# Nanobody mutants against a TfoX C-terminal domain-containing protein

Target, a TfoX C-terminal domain-containing protein from Planctomycetota (possibly one domain of it): MLTWACVGESSMSSKIRMLRNIGPLSSRWLRDAGLIFVDQLRSLGPVAVYQLLQSKGYPVSRNLLWALAAGLQDRDWRELTLDEKSQLEKQLLE

Starting nanobody (VHH): QVQLQESGGGLVQAGGSLRLSCAVSGSIFSTLDMDWYRQAPGKQRELVASLLRSGSAAYADSVKGRFTITRDNAKNTVYLQMNSLKPEDTAVYYCHAEEYYGDPYKPPYEYWGQGTQVTVSS

Backbone model:
Amino acid sequence: MLTWACVGESSMSSKIRMLRNIGPLSSRWLRDAGLIFVDQLRSLGPVAVYQLLQSKGYPVSRNLLWALAAGLQDRDWRELTLDEKSQLEKQLLE
Amino acid sequence: QVQLQESGGGLVQAGGSLRLSCAVSGSIFSTLDMDWYRQAPGKQRELVASLLRSGSAAYADSVKGRFTITRDNAKNTVYLQMNSLKPEDTAVYYCHAEEYYGDPYKPPYEYWGQGTQVTVSS
């Protein structure tokens, strides 16, 4: 089971647009899809959020999936290991 | 040019209620996303509630079910109804607005009120 808990940030609420790796365009997509708080992203998980945006027709790429997953851990998305990316890919396939 | 002015704070007993108001001037109110933040002494400012211009609202888990954010477009005012208040709700409450424009690659303009003190005694 993957954990999505953000290291170092306790129960403080914040907006997704302030999350590491999240730029203005993707934050606008998330907001328009009803996702404002980081806690919403944490509760759903990065794969479900990625799939939600994809199902709504946004032109998402795997970089967005990496950005969401890494951002929840306060990491640069380029720091995700091949194993971590592989686990996220498996979740996309169900 | 956008100005936000909070009111309605004060001292209240635990279990009580308060309604905060935030009057907005200097912009088209219906185009703003409105938020309430709070900051307790010695703590970081935290997002409490958001109300998008679409009418969608979201709340921090700590206040969900107790606080309600609403807006009155005729009065250019956003409200925070706070019920079942607890001592841990003691903070300065800030009204905040985000103004989005056509360029999706730019962050919104942000505006802050000066804050209103809410004190919840046991």

The target site combines basic residues (Lys15, Arg17, Arg28, Arg31), a helical stretch at Pro24 and Leu25, and loops bearing Met12, Ser13, Gly34, Ile36 and Phe37. Numbering is sequential along each chain and follows no antibody scheme.

All structures and binding outcomes here are computed, not measured. Each mutant changes one binder residue and is compared with the template, the best design so far.

## CDR3 and CDR2 near the target's arginines

The binder is changed by tryptophan in place of Gly102, a CDR3 residue that grazes target Arg28. What follows for predicted binding is no net effect. Tryptophan also only brushes Arg28, so its bulk apparently finds little to rest against.

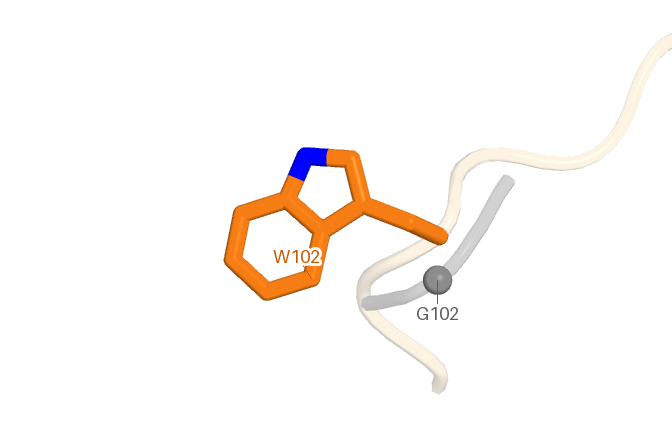
Tryptophan (orange) in place of Gly102 (gray), with no target residue (blue in the close-ups) near enough to draw. Throughout, dashed lines are the polar contacts of just the one model drawn; the description keeps to bonds found in a majority of the models.

Serine in place of Arg53 alters a CDR2 residue whose positive charge lies near target Arg31. The computed verdict is greatly improved binding, and this mutant becomes the template. Ser53 hydrogen-bonds to Arg31, and the gain probably comes from exchanging charge repulsion for a compatible polar group.

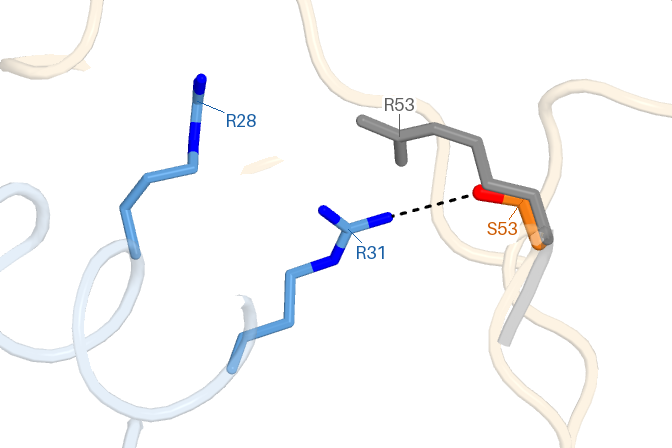
Serine in place of Arg53, with target Arg28 and Arg31.

## CDR1 and CDR3 along the helical face

Serine in place of Asp33 changes the CDR1 residue that forms a salt bridge with target Arg31. In this mutant, the binder's predicted hold is far weaker. Ser33 scarcely reaches Arg31, which points to the lost charge pair as the cause.

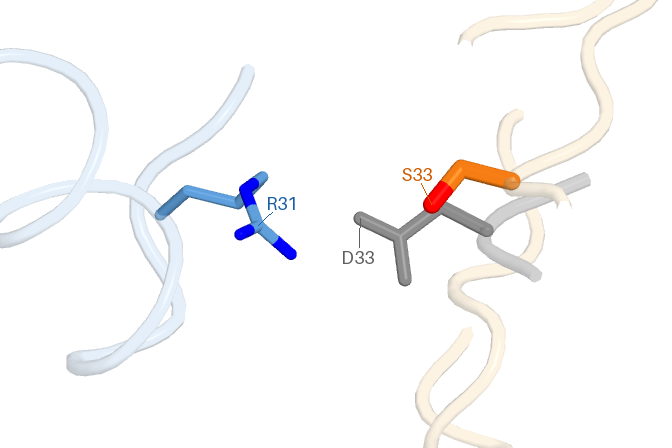
Serine in place of Asp33, with target Arg31.

The binder takes asparagine in place of Tyr105, which rests against target Leu25 from CDR3. What follows for modelled binding is little change, and the template stays. Asn105 only skims target Pro24 and Leu25, suggesting that the ring is dispensable.

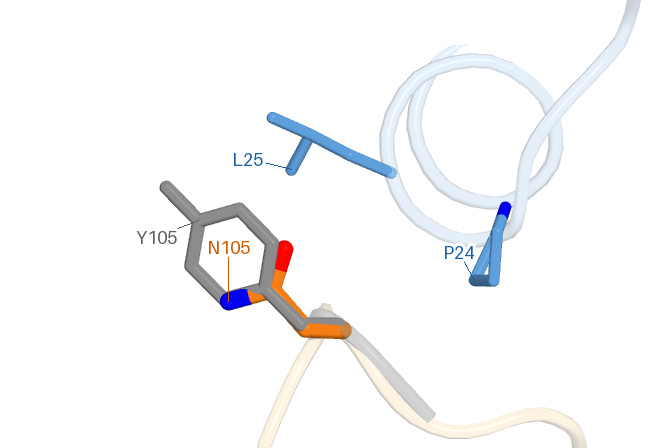
Asparagine in place of Tyr105, with target Pro24 and Leu25.

Glutamate in place of Asp33 lengthens the acid paired with target Arg31. The predicted verdict is reduced binding. The salt bridge survives, but binder Leu47, in the framework, loses its backbone-to-backbone hydrogen bond with target Ser13. Fitting the longer side chain may nudge the binder out of register.

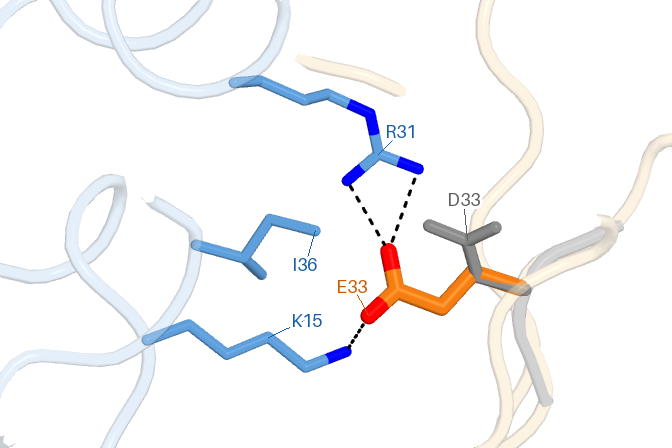
Glutamate in place of Asp33, with the old binder overlaid on the new pose beside target Lys15, Arg31 and Ile36.

Leucine in place of Tyr100 swaps a CDR3 ring that lies against target Arg28 and Arg31. In this mutant, the modelled hold is weaker. Leucine contacts both arginines too, and binder Glu98 gains packing against target Arg17, so the contacts do not explain the decline.

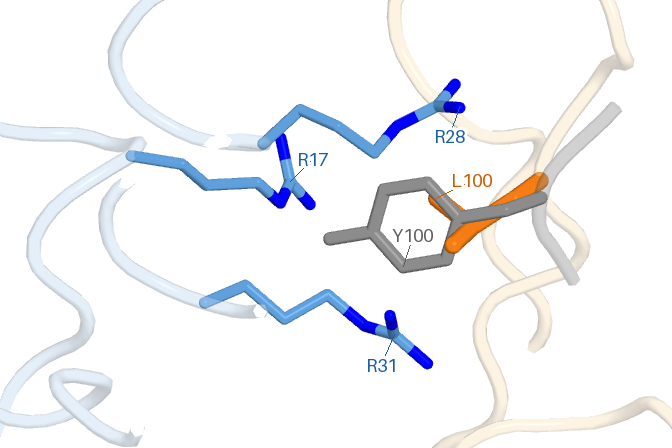
Leucine in place of Tyr100, with target Arg17, Arg28 and Arg31.

## The target's Phe37 loop and Arg31

The binder is changed by leucine in place of Ala58, a CDR2 residue that sits against target Phe37. What follows for predicted binding is impairment. Leu58 reaches target Ile36 as well as Phe37, but binder Leu52 loses its packing against target Arg31. The added bulk may disturb the neighboring fit.

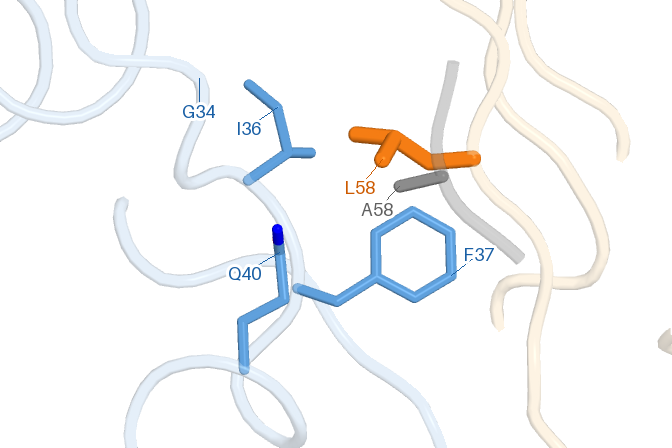
Leucine in place of Ala58, with target Gly34, Ile36, Phe37 and Gln40.

Valine in place of Asp33 makes the salt-bridge partner of target Arg31 nonpolar. The computed verdict is sharply reduced binding. Like serine, valine makes only glancing contact with Arg31, and the missing charge is again the likely reason.

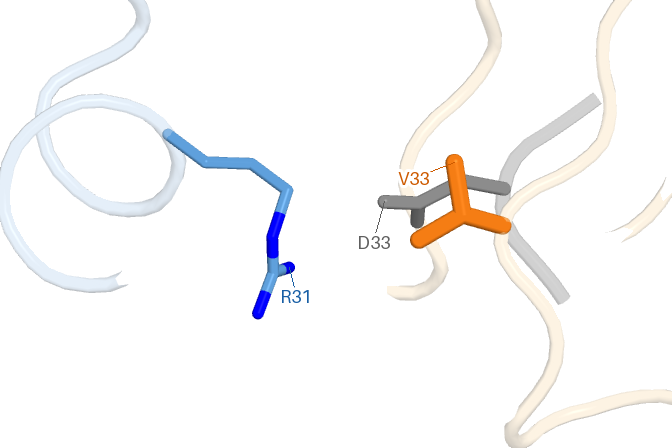
Valine in place of Asp33, with target Arg31.

Tyrosine in place of Ala58 puts a ring where a methyl group meets target Phe37. This mutant's predicted hold is much weaker. Tyr58 still lies against Phe37 but gains no new partner. The penalty grows from leucine to tyrosine, which suggests limited room.

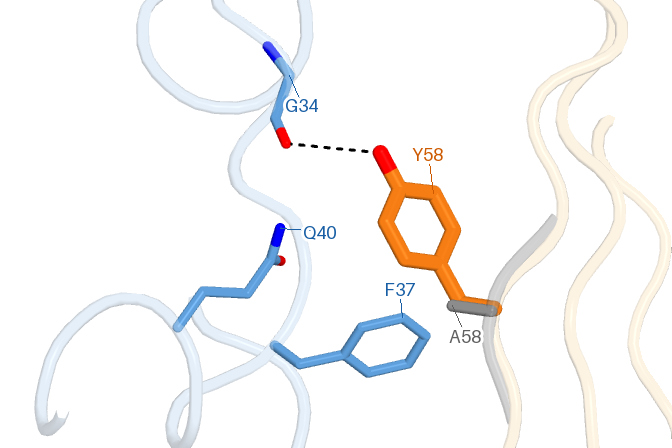
Tyrosine in place of Ala58, with the old binder overlaid on the new pose beside target Gly34, Phe37 and Gln40.

The binder takes glycine in place of Ser53, which hydrogen-bonds to target Arg31. The modelled consequence is impaired binding. Gly53 has no lasting target contact, although binder Glu98 gains packing against target Arg17. Serine therefore seems to offer more than the absence of charge, perhaps through its hydroxyl or a less flexible backbone.

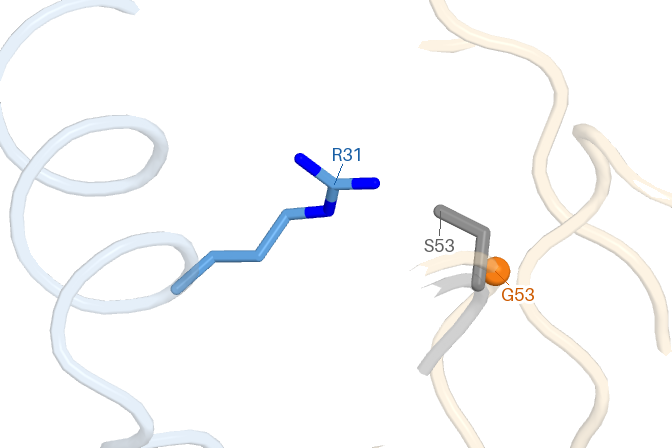
Glycine in place of Ser53, with target Arg31.

Glutamate in place of Tyr100 puts an acid where the ring meets target Arg28 and Arg31. The predicted verdict is greatly reduced binding. The mutant cannot be placed reliably on the target, so there are no contacts to interpret.

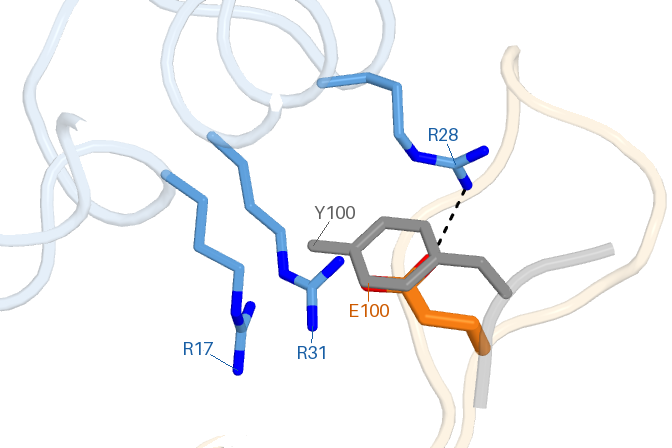
Glutamate in place of Tyr100, with target Arg17, Arg28 and Arg31.

Isoleucine in place of Ser56 changes a CDR2 residue that has no consistent contact with the target. In this mutant, the predicted hold is stronger, and it becomes the template, carrying Ser53 along. Ile56 settles against target Gly34, and binder Glu98 gains packing against target Arg17. Glycine leaves its backbone accessible, and the larger nonpolar side chain probably helps by covering it.

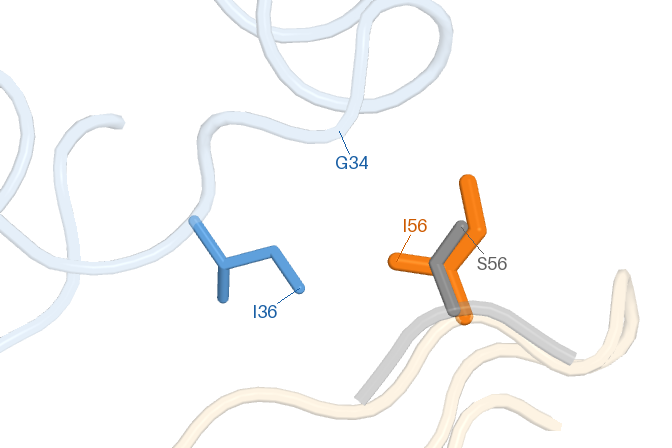
Isoleucine in place of Ser56, with target Gly34 and Ile36.

The binder is changed by tyrosine in place of Leu52, a CDR2 residue nestled against target Arg31 and Ile36. What follows for computed binding is severe impairment. No trustworthy arrangement of the complex emerges. The ring may be too large for the space, though no contacts are available to confirm this.

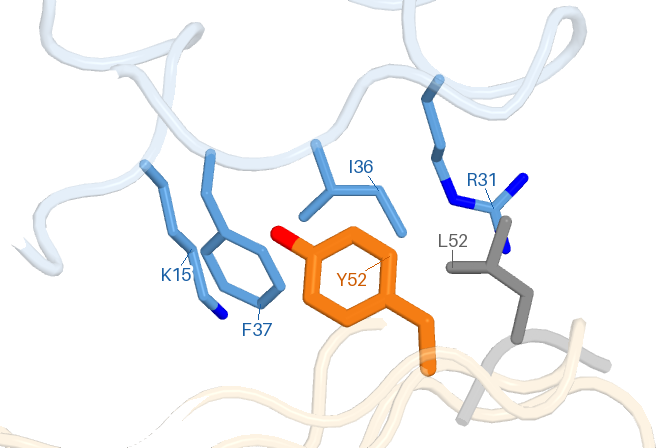
Tyrosine in place of Leu52, with target Lys15, Arg31, Ile36 and Phe37.

## CDR3 and CDR1 across the target's arginines and Leu25

Glycine in place of Pro108 alters a CDR3 residue that leans on target Arg17. The modelled verdict is much reduced binding. Gly108 only brushes target Arg17, Pro24 and Arg28, and the binder shifts. Its Leu47 loses hydrogen bonds to target Ser13 and packing against Lys15, while new contacts form with target Met12 and Phe37. Proline's rigidity plausibly holds CDR3 in a shape that seats the whole binder.

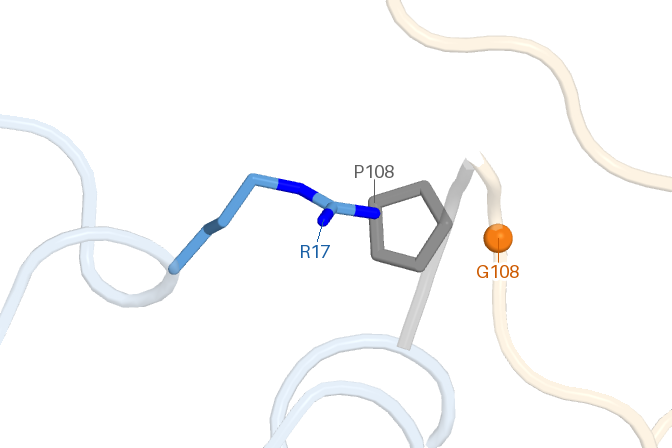
Glycine in place of Pro108, with the old binder overlaid on the new pose beside target Arg17.

Asparagine in place of Asp33 exchanges the acid paired with target Arg31 for an amide of similar size. This mutant's predicted hold is far weaker. Asn33 hardly meets Arg31. Binder Tyr100 gains a hydrogen bond to that arginine and binder Ala58 reaches target Ile36, while binder Glu98 loses packing against target Arg17. Because the shape changes so little, charge is very likely what position 33 needs.

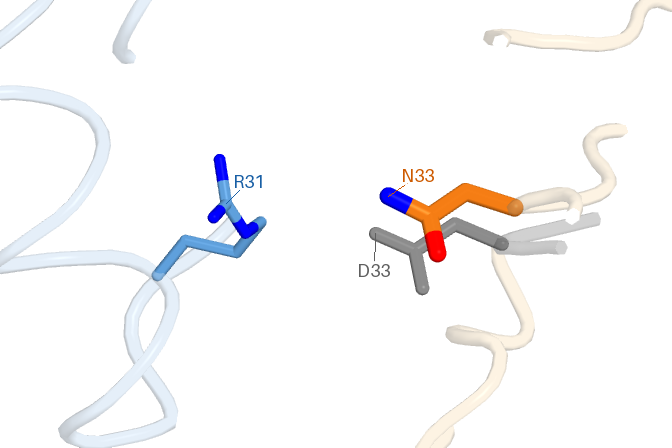
Asparagine in place of Asp33, with target Arg31.

The binder takes phenylalanine in place of Tyr101, a CDR3 residue with a backbone hydrogen bond to target Arg28. What follows for predicted binding is no net effect, and the template keeps tyrosine. The bond persists, as expected of a contact that does not use the hydroxyl.

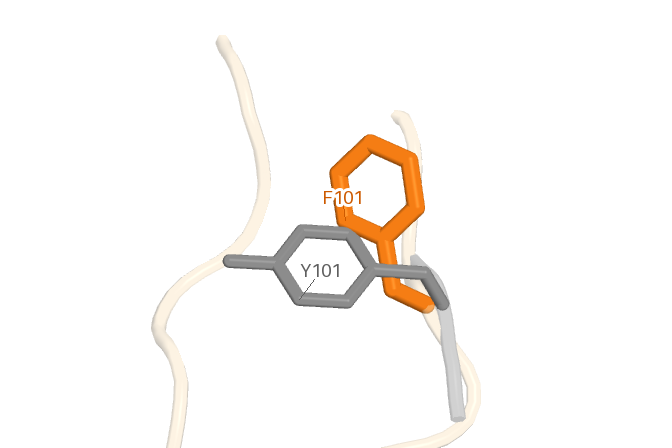
Phenylalanine in place of Tyr101, with no target residue near enough to draw.

Glutamate in place of Tyr100, now on the Ile56 template, again replaces the ring lying against target Arg28 and Arg31. The computed verdict is greatly reduced binding. Glu100 forms a salt bridge with Arg28, but the ring's packing is gone, as are backbone hydrogen bonds from binder Leu47 to target Ser13 and from binder Asp103 to target Arg28. A charge pair apparently cannot substitute for packing here.

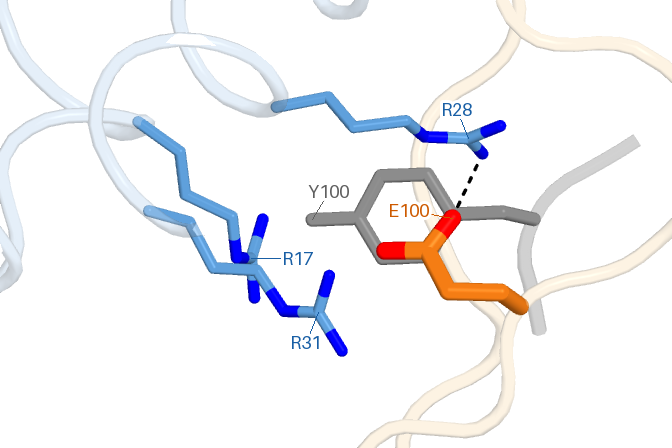
Glutamate in place of Tyr100, with target Arg17, Arg28 and Arg31.

Leucine in place of Tyr100, also on the Ile56 template, puts an aliphatic group where the ring meets those same arginines. In this mutant, the modelled hold is essentially unchanged, and the template stays. Leu100 contacts both, binder Ser53 regains a hydrogen bond to target Arg31, and binder Asp103 loses its backbone bond to target Arg28. Leucine seems to replace the ring's packing better than glutamate does, though its cost varies with the template.

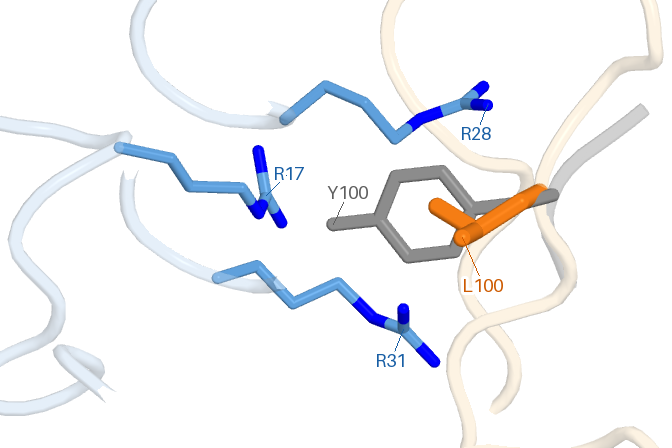
Leucine in place of Tyr100, with target Arg17, Arg28 and Arg31.

The binder is changed by leucine in place of Tyr105, which rests against target Leu25. What follows for predicted binding is severe impairment. Leu105 still lies against Leu25, whereas asparagine is tolerated with less contact, so the contacts leave this result unexplained.

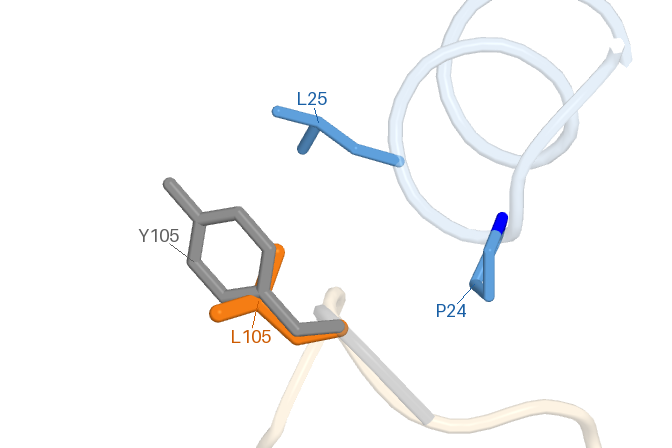
Leucine in place of Tyr105, with target Pro24 and Leu25.

## The whole interface

The best design carries serine in place of Arg53 and isoleucine in place of Ser56. Its predicted binding is far better than that of the starting nanobody, and its interface is modelled with moderate confidence.

Best design: QVQLQESGGGLVQAGGSLRLSCAVSGSIFSTLDMDWYRQAPGKQRELVASLLSSGIAAYADSVKGRFTITRDNAKNTVYLQMNSLKPEDTAVYYCHAEEYYGDPYKPPYEYWGQGTQVTVSS

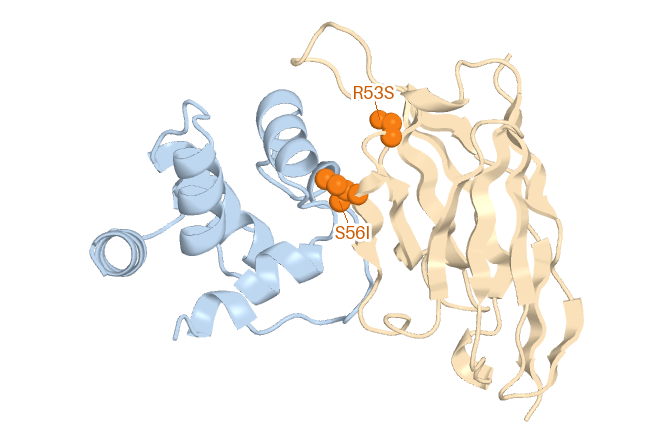
The final complex, with the target pale blue, the binder pale orange, and binder Ser53 and Ile56 as orange spheres.

The predictions favor a binder that meets this basic site with well-placed acids and close packing. At target Arg31, they favor aspartate at binder position 33, where glutamate does worse and the neutral replacements far worse. Nearby position 53 suits a small polar residue rather than a positive one, although Ser53's hydrogen bond is absent from the final model. Binder Asp35, Glu98 and Glu110 supply further salt bridges around target Lys15 and Arg17, and binder Leu47 bonds to target Ser13, but these positions are untested.

Along the target's Gly34 to Phe37 loop, the favored CDR2 side chains are nonpolar and sized to fit: leucine at 52, isoleucine at 56 and alanine at 58. In CDR3, the predictions favor tyrosine at 100 for packing against the arginines and proline at 108, probably for loop shape. Positions 101 and 102 tolerate the mutations tried. The changes to avoid, on these predictions, are added bulk at 52 or 58, glycine at 53 or 108, leucine at 105, and glutamate at 100, despite the positive charges beside it.